The target was an acyl carrier protein from Microbacteriaceae, with the sequence: MSESITSESAAAVSESPVALWLIDRIRFYDQVDAETITLDAPLTDLGLDSIYVLTLCGDIEDTYGLAIDPTFFADYATLGELADGLSARIDGK

The starting binder was a nanobody (VHH), numbered sequentially along its chain: QVQLQESGGGLVQAGGSLRLSCAASGRTSSISISGWFRQAPGKEREFVAAITRSGRYTNYADSVKGRFTISRDNAKNTVYLQMNSLKPEDTAVYYCAAFIFIPGGKREEYWGQGTQVTVSS

The site was largely helical. It offered hydrophobic side chains at target I51, Y52 and L54, with acidic residues such as D30, D49, E61 and D62 around them. All structures and effects described here were predicted computationally, not measured, and may not reflect real binding. Each mutant was made from the baseline, the best design up to that point, and its mutations were carried forward only if it improved on that design. Residues belong to the binder unless marked as the target's.

The first mutant was F99W/G105Y, in CDR3. F99 had packed on target I51, while G105 grazed target F28, Y29, D30 and Y52. Predicted binding strength seemed about level with the baseline, which was retained. W99 still lay against target I51, although R107 no longer did, and Y105 found no steady partner. The larger rings apparently added nothing useful.

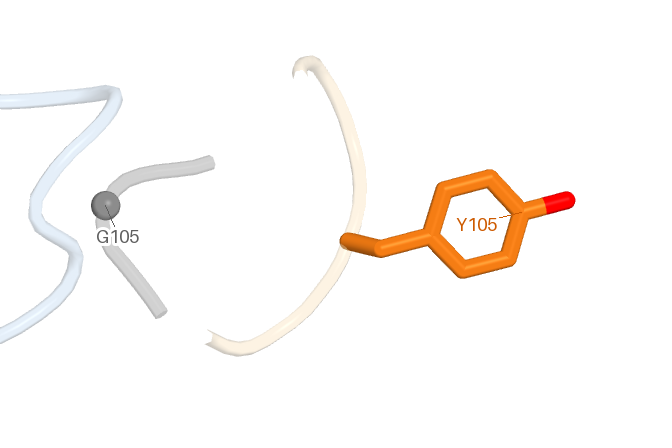
G105Y, with the old binder laid onto the new pose and no target residue near enough to draw; close-ups show old side chains in gray, new ones in orange and target residues in blue. Each close-up shows one of several predicted models, with close polar atoms joined by dashes; the text follows the consensus of the predictions, so the two can differ.

I33E/R107F replaced a CDR1 isoleucine resting on target I51 and L54, and an arginine that paired with target D49 and lay against target I51 and Y52. Following these mutations, the nanobody was predicted to bind more weakly. It could not be placed reliably on the target. Putting a carboxylate on a hydrophobic patch and removing a salt bridge were both plausible costs.

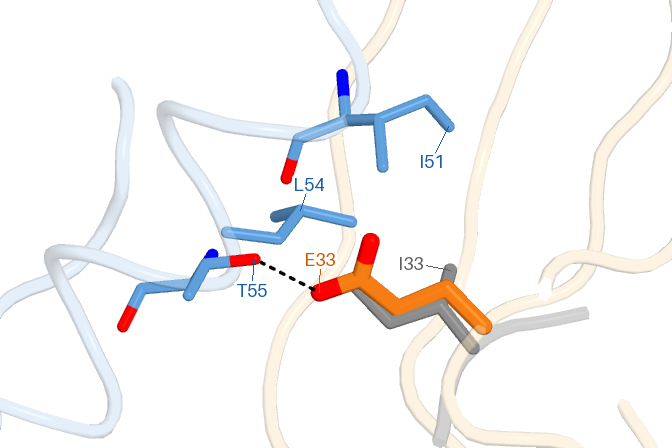
I33E beside target I51, L54 and T55.

In Y57E/F99I, the CDR2 tyrosine had contacted target C57 and I68 and hydrogen-bonded to target E61, and F99 had covered target I51. Relative to the baseline, the pair made the predicted interaction weaker. The binding mode was uncertain, but a glutamate near target E61 might have been repelled, and isoleucine might have covered target I51 less well.

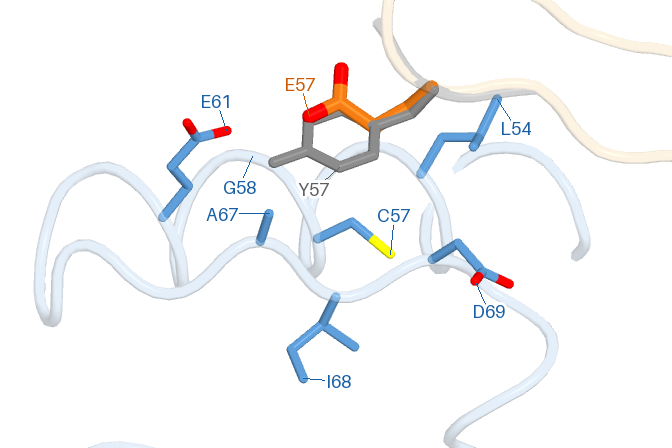
Y57E laid onto the earlier pose, with target residues including C57, E61 and I68.

R56S/Y57T changed the same tyrosine together with its neighbour, which had formed a salt bridge with target E61. Introduced into the baseline, it produced essentially no change in predicted binding and was not kept. S56 hydrogen-bonded to target E61, and T57 settled against target L54, C57 and P70. Smaller residues thus seemed able to stand in for both large side chains.

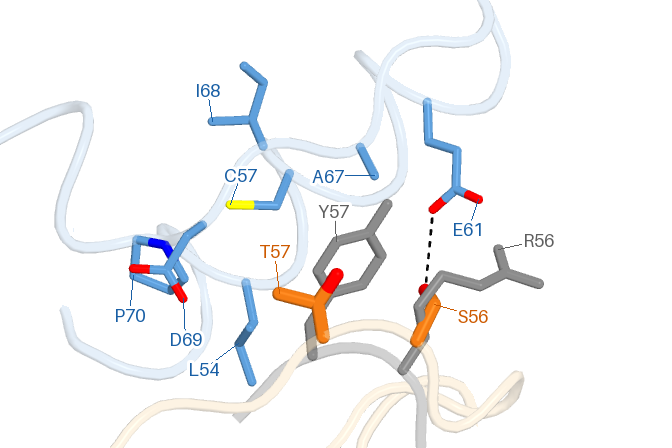
R56S/Y57T with target residues including L54, C57, E61 and P70.

I33F/A50K/F99I altered the residues around target I51: I33 and F99 had packed on it, and A50 had lightly touched both it and target L54. The combination was predicted to hurt binding. No dependable pose emerged. A lysine in this hydrophobic region could have been costly, though its effect was not separable from the others.

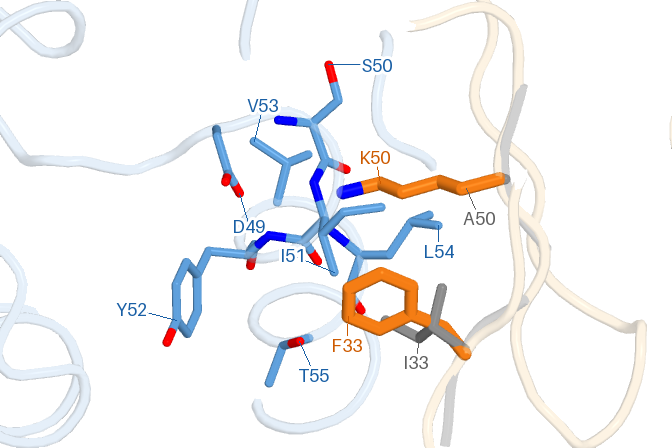
I33F/A50K laid onto the earlier pose, around target I51, L54 and T55.

F101D replaced a CDR3 ring that had lain against target Y52 and T55. Predicted binding strength was higher for this mutant, which became the baseline. D101 only brushed target T55, while framework residue F47 gained packing on target I51. The ring was evidently dispensable, and its removal may have let the nanobody seat differently.

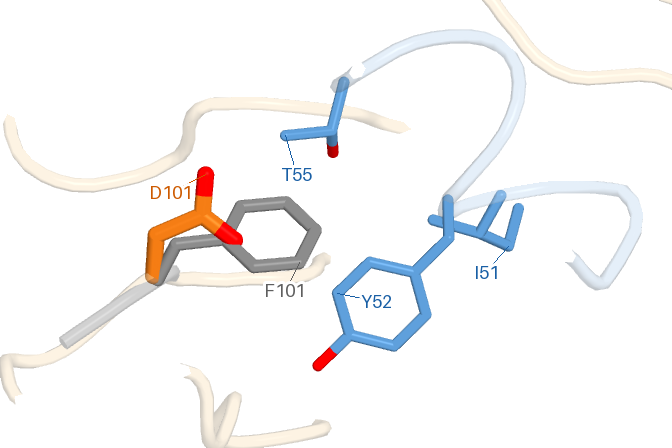
F101D beside target I51, Y52 and T55.

A50F/I51V changed two CDR2 residues that only grazed the target, the alanine at target I51 and L54 and the isoleucine at target L54. Afterwards the nanobody was expected to bind much more weakly. The model could not settle on a complex. As with A50K, there may have been too little room for a large residue at position 50, although neither mutation was tested alone.

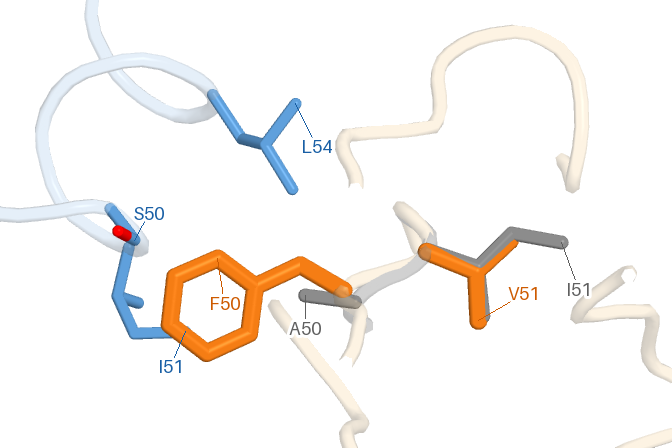
A50F/I51V laid onto the earlier pose, near target S50, I51 and L54.

I102L/G104N fell in a stretch of CDR3 where I102 had no steady contact and G104 skimmed target F28 and D30. The mutations made the predicted interaction much stronger, and both were carried forward. L102 still had no consistent partner, and N104 only brushed target F28. The contacts did not explain the gain; a change in the loop's preferred shape was one possibility.

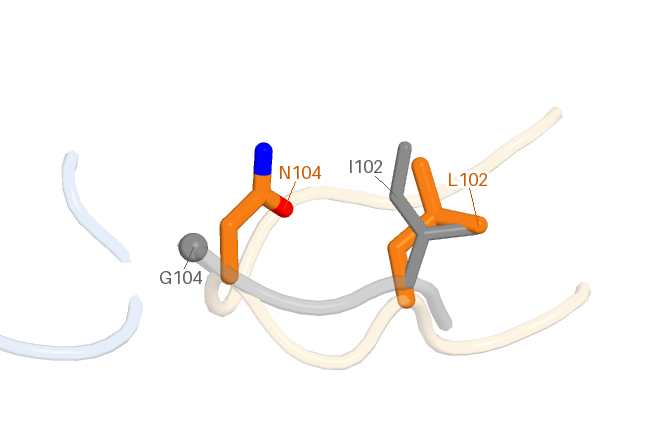
I102L/G104N, with no target residue near enough to draw.

In T52V/R107K, the threonine had just reached target L54, and the arginine had paired with target D49 while lying on target I51 and Y52. This mutant produced a gain in predicted binding and became the baseline. V52 packed on target L54. K107 gave up the salt bridge but kept the packing, adding a backbone hydrogen bond with target Y52 and a hydrogen bond to target T55. Either the added hydrophobic contact or the new polar ones could have accounted for the gain.

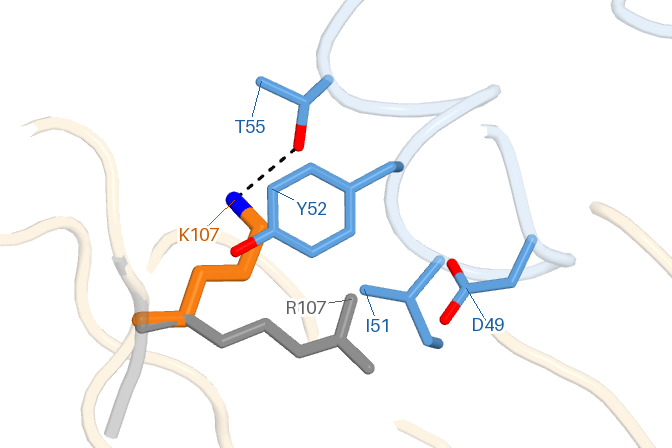
R107K with target D49, I51, Y52 and T55.

V52Y/R56K/Y57V reworked CDR2. V52 had rested on target L54, R56 had paired with target E61, and Y57 had hydrogen-bonded to that glutamate while contacting target C57, A67 and I68. The combination was predicted to help binding, and all three mutations were kept. Binder Y52 lay across target G58 and D62 and hydrogen-bonded to the latter, V57 met target L54 and A67, and K56 made only glancing contacts.

Nearby, R53 gained a salt bridge with target D62, S54 a hydrogen bond to target E61, and I33 packing on target T55. K106 lost its packing on target D30, and K107 its backbone bond with target Y52. Because glycine leaves a helix surface open, target G58 probably gave the new ring room to lie close and draw CDR2 toward the acidic residues.

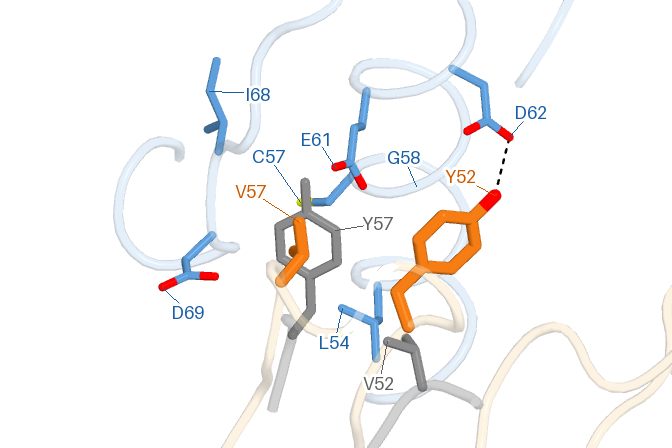
V52Y/Y57V with target residues including L54, G58, E61 and D62.

F99L/L102I removed the ring on target I51 and restored isoleucine at a position that lightly touched target F28. Predicted binding strength was far lower than for the baseline. No reliable pose was obtained. Every mutant with an aliphatic residue at 99 had fared worse, whereas tryptophan was tolerated, suggesting a need for an aromatic ring. Reversing I102L could also have contributed.

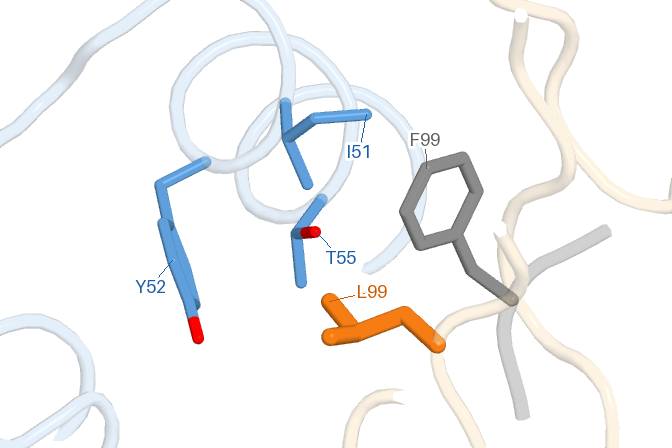
F99L beside target I51, Y52 and T55.

Y52R/G105V replaced the tyrosine on target G58 and D62, and a glycine whose backbone now hydrogen-bonded to target Y52. Following these mutations, the nanobody was predicted to bind much more weakly. R52 lay on target L54 instead, and V105 only grazed target F28. D101 gained a hydrogen bond to target T55, but R53 and S54 lost their acidic partners and V57 left target L54. A positive charge apparently could not replace the ring in organizing CDR2, although the valine may have shared the blame.

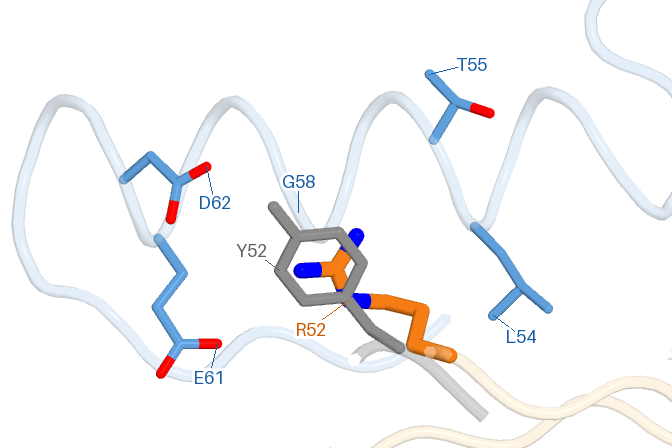
Y52R with target residues including L54, G58 and D62.

N104F/G105Y put rings in place of the asparagine near target F28 and the glycine bonded to target Y52. Relative to the baseline, the modelled interaction was much weaker. Neither ring engaged the target steadily. V57 gained contact with target C57, but the backbone bond at 105 and the K106 salt bridge with target D30 disappeared. G105Y had been tolerated in the first mutant, so glycine may have mattered only once the loop made this backbone bond, or N104F may have caused the loss.

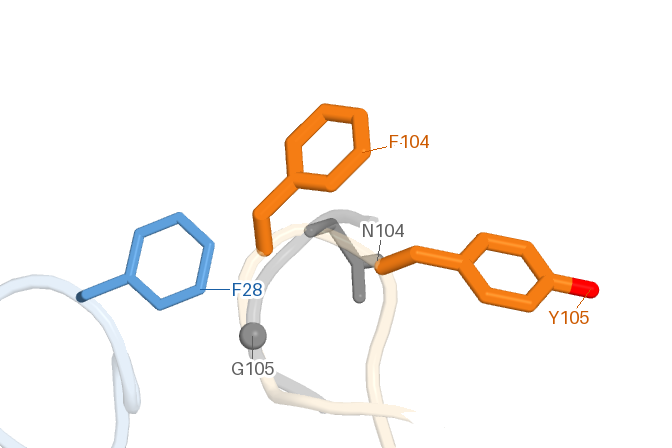
N104F/G105Y near target F28, with the old binder laid onto the new pose.

I33Y enlarged the residue packed on target I51, L54 and T55. On its own, it produced a large loss in predicted binding. Y33 kept those contacts and even hydrogen-bonded to target T55, but T58 lost its backbone bond with target D69. The bulkier ring probably shifted the fit at a cost that the new bond could not repay.

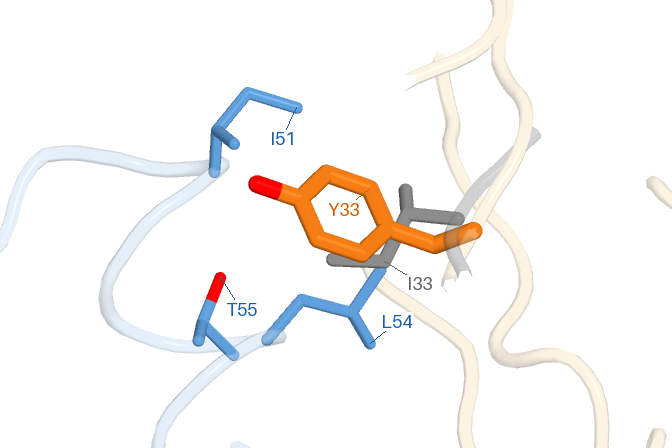
I33Y against target I51, L54 and T55.

Y52K/N59M/G105M changed three hydrogen-bonding residues. Binder Y52 had bonded to target D62, N59 to the backbone of target S50 while packing on target P70, and G105 to target Y52. The combination was predicted to hurt binding severely. The pose was unresolved, but methionine lacks the amide of asparagine, and lysine the flat face of tyrosine, so several anchors were probably lost together.

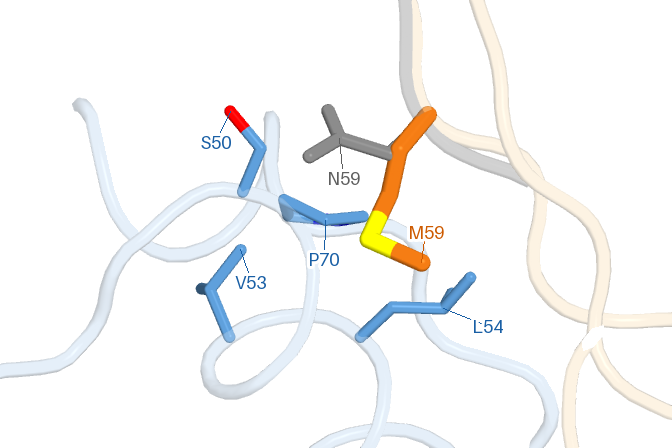
N59M laid onto the earlier pose, with target S50, V53, L54 and P70.

In I33F/T58M, the isoleucine had contacted target I51, L54 and T55, and the threonine's backbone had bonded to target D69. Predicted binding strength fell far below the baseline. F33 retained target I51 and L54 but not T55, while M58 lost the backbone bond and only skimmed target L54, D69 and P70. V57 gained contact with target C57. The same backbone bond had broken with I33Y, again suggesting that a ring at 33 was too bulky, although T58M could have contributed.

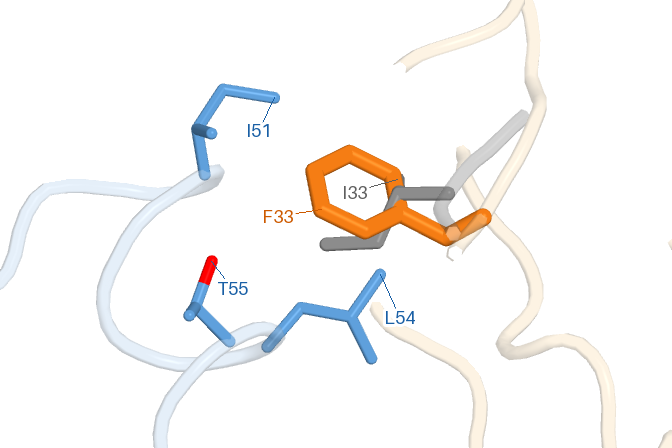
I33F against target I51, L54 and T55.

T58R/P103L/K106D replaced that threonine, a proline grazing target F28, and a lysine that bonded to both the backbone and the carboxylate of target D30. The resulting nanobody was expected to bind much more weakly. Its placement was uncertain. Charge reversal beside target D30 was a likely cost, and losing the proline may have loosened CDR3.

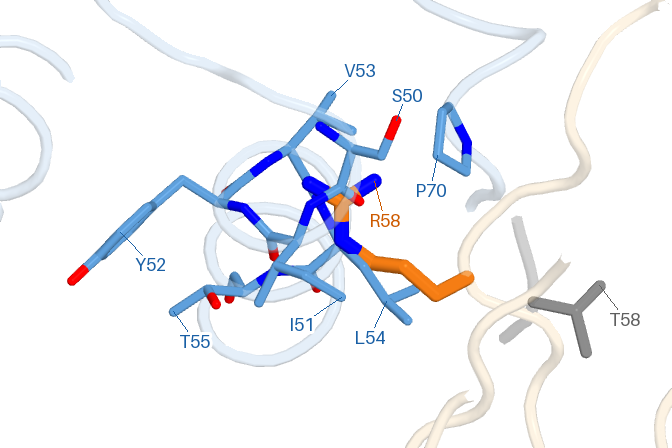
T58R laid onto the earlier pose, with target residues including S50, L54 and P70.

The best design overall carried T52Y/R56K/Y57V/F101D/I102L/G104N/R107K. It had a confidently modelled interface and was predicted to bind far more strongly than the starting nanobody.

Its sequence was: QVQLQESGGGLVQAGGSLRLSCAASGRTSSISISGWFRQAPGKEREFVAAIYRSGKVTNYADSVKGRFTISRDNAKNTVYLQMNSLKPEDTAVYYCAAFIDLPNGKKEEYWGQGTQVTVSS

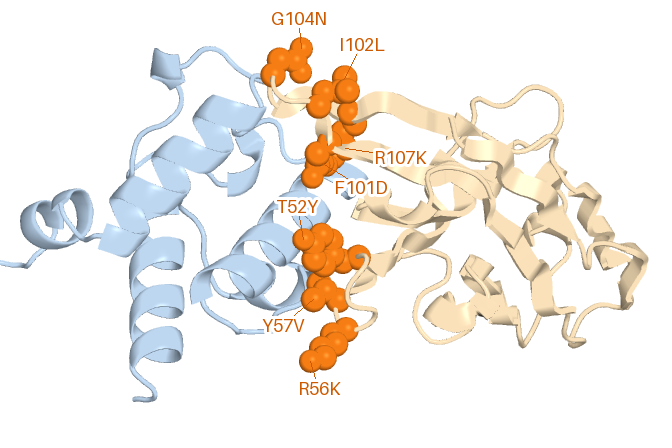
The final complex, with the target in pale blue, the binder in pale orange and side chains that differ from the start as orange spheres.

Taken together, the predictions favored close hydrophobic packing on target I51, L54 and T55, with a compact isoleucine at binder position 33, an aromatic residue at 99 and support from framework F37 and F47. In CDR2, they favored a tyrosine at 52 lying over target G58, a cation at 53 for target D62 and a hydrogen-bond donor at 54 for target E61. A small residue sufficed at 57, while T58 and N59 supplied hydrogen bonds involving the backbone. In CDR3, the preferred arrangement had glycine at 105, lysine at 106 facing target D30, and lysine at 107 along target I51, Y52 and T55. D101 and the L102/N104 pair were also favored despite making little direct contact.

The clearest thing to avoid was a ring at 33. Combined mutants also argued, less directly, against bulk at 50, aliphatic residues at 99, flexible cations in place of binder Y52, large residues at 104 and 105 in the final loop, and acidic side chains facing the target's hydrophobic patch or its carboxylates.